User: How can a nanobody grip a site where leucines lie among charged side chains, covering the greasy parts without stranding a charge? The target is an HTH cro/C1-type domain-containing protein from Nitrosomonas.

Target: MLTEYGRLIRESRLEIGETLMSMATHMKENLSYLSGIETGRIAADDLVITKTHKFFLLRGLNLDIDLMLRLAKKKNDTFKDSLLFKR

Starting nanobody: QVQLQESGGGLVQAGGSLRLSCAASGSTSRISAMGWYRQAPGKQRELVAVIYSGSIEYADSVKGRFTISRDNAKNTVYLQMDSLRPEDTAVYYCNAGIKGSPSAQYWGQGTQVTVSS

Advisor: It has to match both chemistries, across helices and a connecting loop. Every structure and binding effect here is computed, not measured. Numbering runs sequentially along each chain, with no antibody scheme.

User: Binder Lys99 in CDR3 grazes target Asp64. True or false: K99Y binds less tightly than the starting design.

Advisor: True, far less tightly by prediction. No reliable pose emerges, and so faint an original contact doesn't explain why.

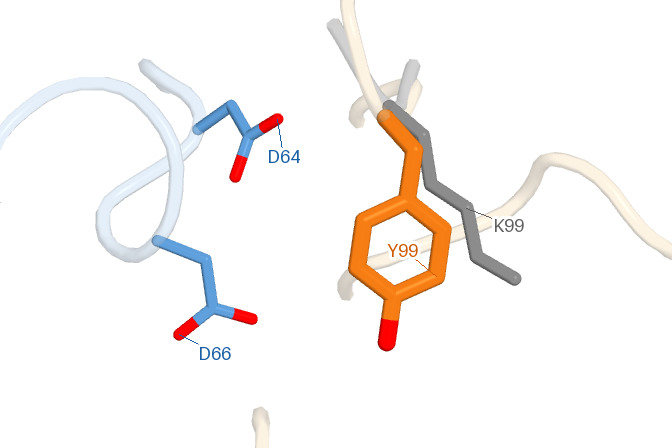
K99Y near target Asp64 and Asp66, with the old side chain gray, the new one orange and target residues blue. These views use one predicted model apiece and draw its polar contacts as dashes; some don't hold up in repeat predictions, and the text doesn't count them.

User: Binder Ser32 in CDR1 brushes target Asp64, while Pro102 in CDR3 rests on target Leu8 and Leu67. Would ordering S32L with P102V give me a better binder?

Advisor: No, a much worse one is predicted. The mutant has no dependable placement, and neither change can be blamed separately.

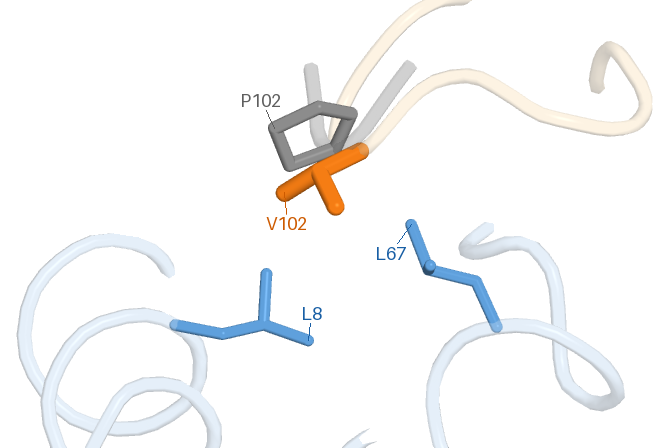
P102V with target Leu8 and Leu67.

User: Binder Gly100 in CDR3 hydrogen-bonds through its backbone to target Asp64. Does G100D improve binding?

Advisor: Yes, predicted binding goes up, making this the running best. Asp100 keeps that bond and forms a salt bridge with target Arg70, which probably outweighs having Asp64's negative charge nearby. Binder Ser32 also settles against Asp64, and binder Ser103 hydrogen-bonds to target Glu15.

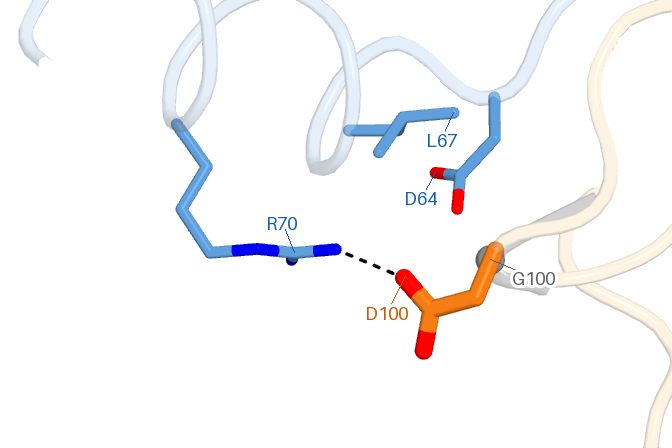
G100D with target Asp64, Leu67 and Arg70.

User: Binder Ile98 in CDR3 hardly reaches target Asp64. True or false: I98K binds less tightly than the running best.

Advisor: True, as modelled. The lysine gets no salt bridge, remaining at Asp64's fringe, and binder Ser103 loses its bond to target Glu15. The loop may shift slightly.

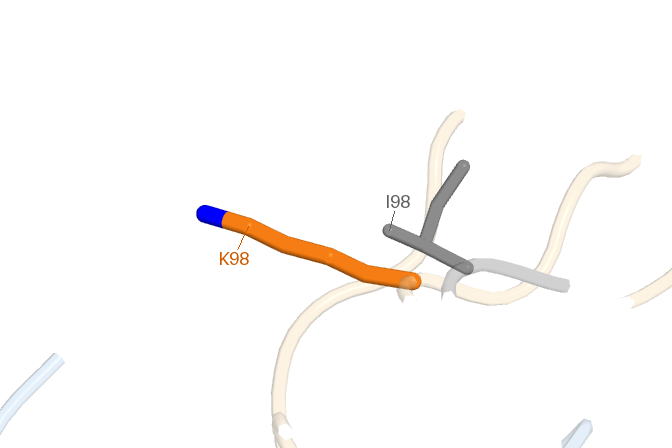
I98K, with no target residue close enough to draw.

User: Binder Asp100 pairs with target Arg70 and bonds to target Asp64. Would D100H be a better order?

Advisor: No, it is predicted to bind worse. Histidine retains the backbone bond but loses the salt bridge, which apparently matters more than relieving repulsion from Asp64.

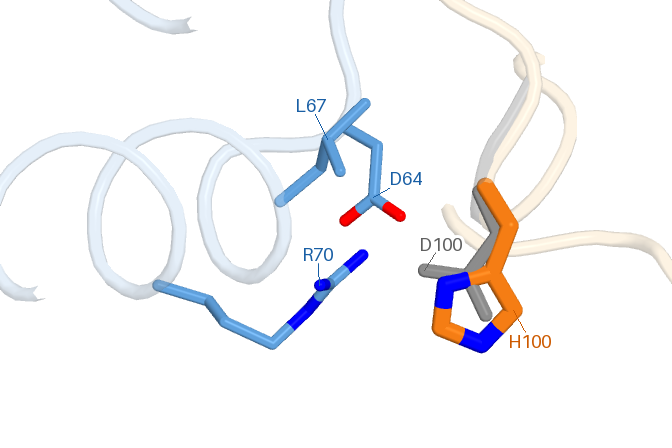
D100H with target Asp64, Leu67 and Arg70.

User: Binder Tyr52 in CDR2 lies against target His53 and Ile65. Binder Ser103 in CDR3 bonds to target Glu15 and touches Leu61. Do Y52F and S103G together help?

Advisor: Yes, computed binding improves, and both join the running best. Phe52 keeps the same partners, while Gly103 gives up the Glu15 bond and only skims target Leu61 and Leu63. Dropping a hydroxyl may suit the greasy patch, or glycine may relax the loop, but their effects can't be separated.

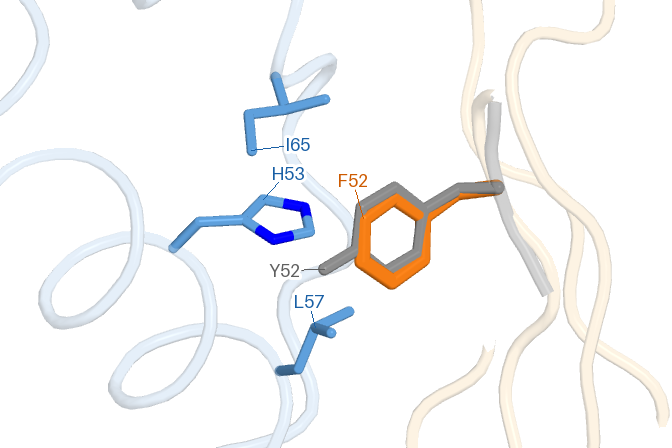
Y52F with target His53, Leu57 and Ile65.

User: Binder Pro102 still sits on target Leu8 and Leu67. True or false: P102F binds less tightly than the running best.

Advisor: False; it is predicted to bind more tightly and is carried forward. Phe102 lies against target Arg7, Leu8 and Glu11. Its broad ring plausibly covers both the leucine and the hydrocarbon stems of the charged residues.

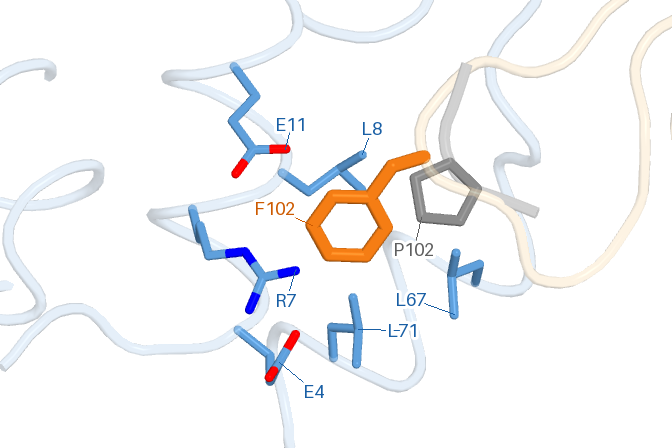
P102F with target residues including Arg7, Leu8, Glu11 and Leu67.

User: In CDR3, binder Ala96 grazes target Asn62, and Phe102 covers that helical patch. Would ordering A96V with F102G get me a better binder?

Advisor: No, a worse one in the prediction. Val96 adds no real contact, and Gly102 only brushes target Leu8 and Leu63. Losing the ring is the likely cost, though valine could contribute.

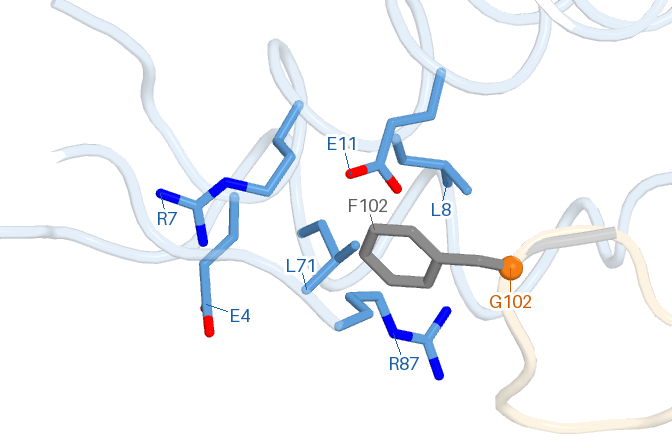
F102G with target residues including Arg7, Leu8 and Glu11.

User: Binder Ala33 in CDR1 just reaches target Asn62. Does A33S strengthen binding?

Advisor: No, predicted binding stays about the same, so alanine remains. Serine gains a hydrogen bond to Asn62, perhaps only repaying the cost of shedding water.

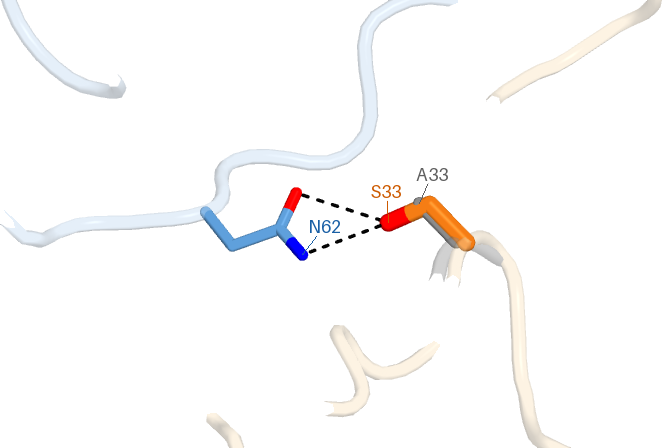
A33S with target Asn62.

User: In CDR2, binder Val50 touches target Leu57, and Ser53 hydrogen-bonds to target Asp66. True or false: V50Y with S53L binds less tightly than the running best.

Advisor: True, and the predicted drop is large, with no trustworthy pose. Tyrosine could crowd Leu57, and leucine cannot make serine's bond; this pairing doesn't distinguish the two.

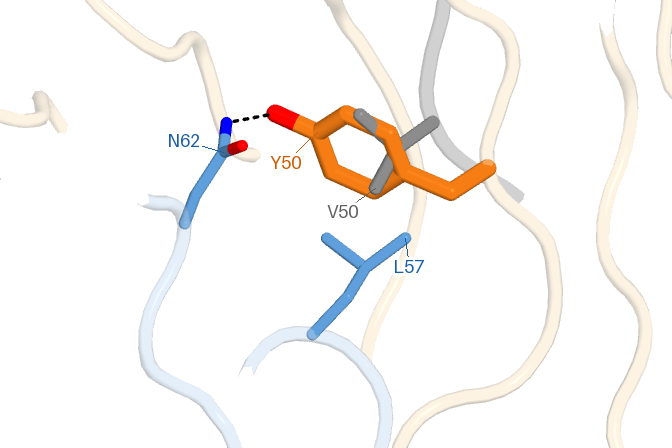
V50Y with target Leu57 and Asn62.

User: Binder Asp100 has its salt bridge to target Arg70. Would I do better ordering D100Y?

Advisor: No, expect a weaker binder. Tyrosine keeps the backbone bond to target Asp64 and leans on Arg70, but that packing seems a poor substitute for charge pairing.

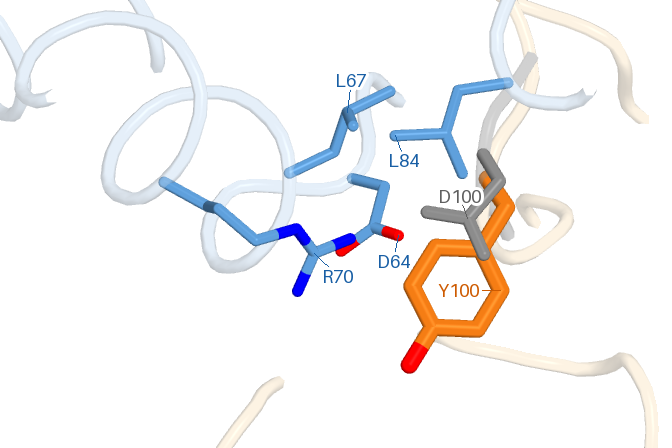
D100Y with target Asp64, Leu67, Arg70 and Leu84.

User: Binder Gly97 in CDR3 makes marginal contact with target Asn62. Does G97L make it bind better?

Advisor: No, modelled binding is far worse, and the placement becomes uncertain. There may be no room for leucine against the target loop, or CDR3 may need glycine's flexibility.

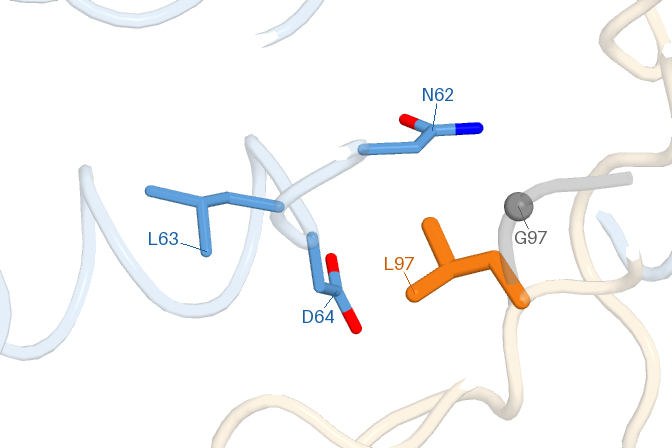
G97L with target Asn62, Leu63 and Asp64.

User: Binder Asn95 in CDR3 hydrogen-bonds to target Asn62. True or false: N95D binds less tightly than the running best.

Advisor: True, by a wide predicted margin, with no convincing pose. Aspartate is similar in size but cannot donate a side-chain hydrogen bond, and it may bury an unpaired charge.

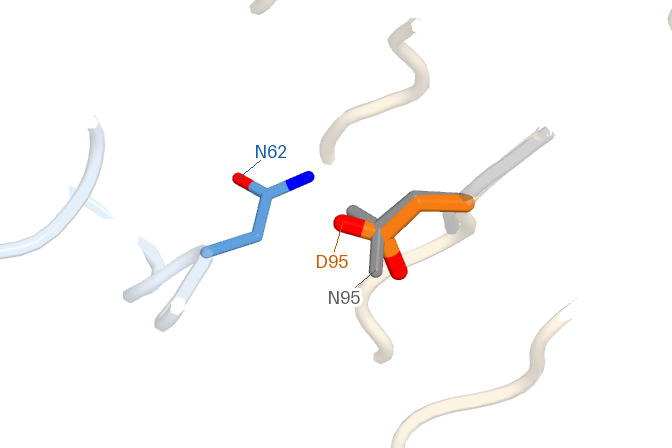
N95D laid onto the earlier design's pose, with target Asn62.

User: Binder Asp100 sits by target Asp64 and Arg70. Would ordering D100S give me a better binder?

Advisor: No, a far worse one by computation, lacking a reliable pose. Serine cannot form the salt bridge, but glycine, histidine and tyrosine all held a pose without it, so the severity is unexplained.

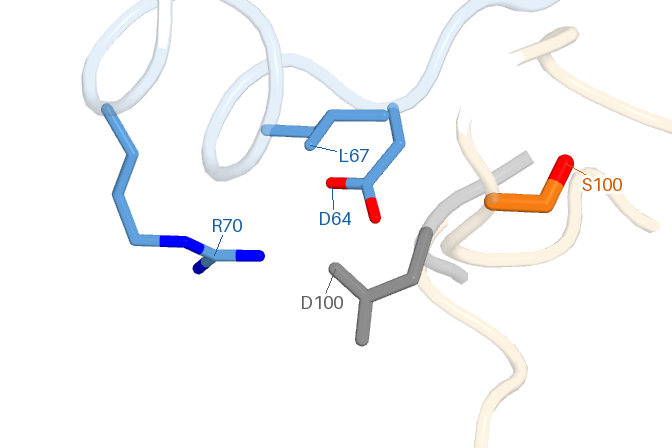
D100S with target Asp64, Leu67 and Arg70.

User: Binder Ser53 bonds to target Asp66. Does S53L on its own improve binding?

Advisor: No, predicted binding falls sharply. Leucine hardly touches Asp66, probably depriving the carboxylate of a polar partner. This change alone could account for the earlier result with V50Y, whose own effect remains unknown.

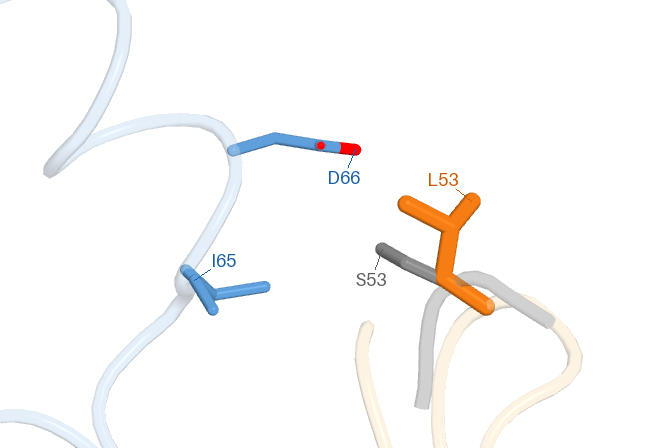
S53L with target Ile65 and Asp66.

User: Binder Ala33 lightly touches target Asn62. True or false: A33Y binds less tightly than the running best.

Advisor: True, much less tightly in the model, which finds no credible pose. Since serine is tolerated here, the ring is probably too bulky.

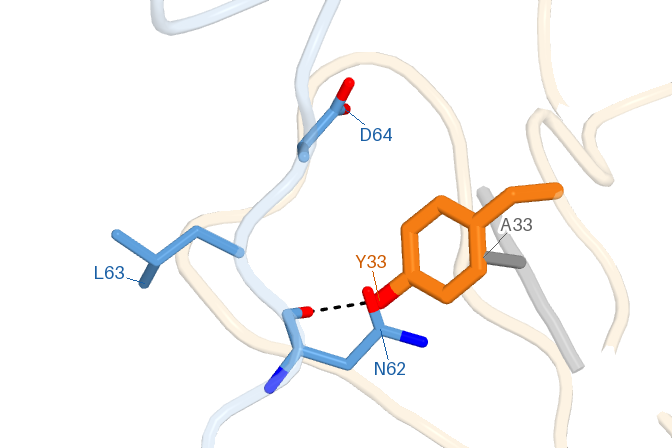
A33Y with target Asn62, Leu63 and Asp64.

User: Binder Gly97 skims target Asn62. Would G97S be a better order than what I have?

Advisor: No, the prediction is a worse binder. Ser97 presses on Asn62, and binder Ser32 trades packing on target Asp64 for a hydrogen bond. With leucine faring worse still, even a small side chain appears to crowd or strain this spot.

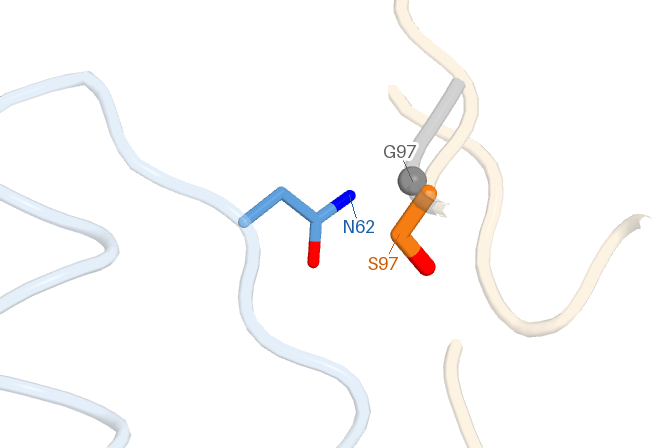
G97S with target Asn62.

User: Binder Ser101 in CDR3 brushes target Leu8 and Leu67. Does S101D raise affinity?

Advisor: No, predicted affinity drops. Asp101 grazes Leu67 with no charge partner, and binder Phe102 moves from target Arg7 and Glu11 toward Leu67 and Leu71. Either the charge beside leucine or the displaced ring could be responsible.

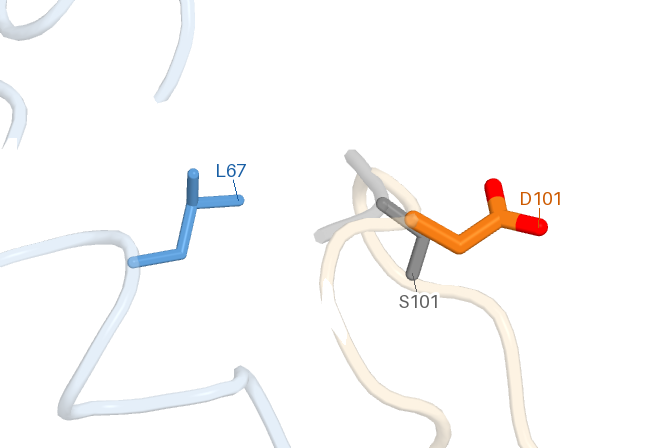
S101D with target Leu67.

User: Which design comes out best, and what does this target want?

Advisor: The best carries Y52F, G100D, P102F and S103G. It is predicted to bind far better than the start, with a confidently modelled interface.

Final nanobody: QVQLQESGGGLVQAGGSLRLSCAASGSTSRISAMGWYRQAPGKQRELVAVIFSGSIEYADSVKGRFTISRDNAKNTVYLQMDSLRPEDTAVYYCNAGIKDSFGAQYWGQGTQVTVSS

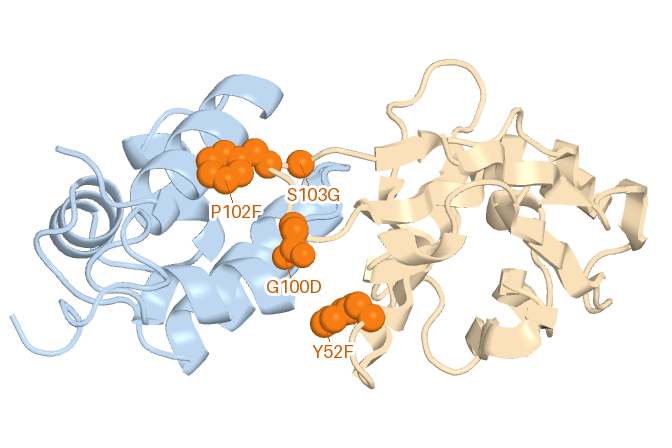
The whole final complex, with the target pale blue, the binder pale orange and side chains that differ from the start as orange spheres.

The predictions favor aspartate at binder position 100, facing target Arg70, and phenylalanine at 102, covering target Arg7, Leu8 and Glu11. They favor keeping polar partners: binder Ser53 for target Asp66, and neutral Asn95 for target Asn62. Binder Phe52, against target His53, Leu57 and Ile65, is supported only jointly with Gly103.

The framework and loops supply further modelled contacts that no single change probes. Binder Tyr37 and Gln105 hydrogen-bond to the target backbone, binder Leu47 and Val50 cover target Leu58 and Leu57 respectively, and binder Glu57 pairs with target Lys54.

Beside target Asn62, the predictions favor small residues: glycine at binder position 97, and alanine or serine at 33. They disfavor bulk there, tyrosine at 99, and new charges without partners at 95, 98 or 101.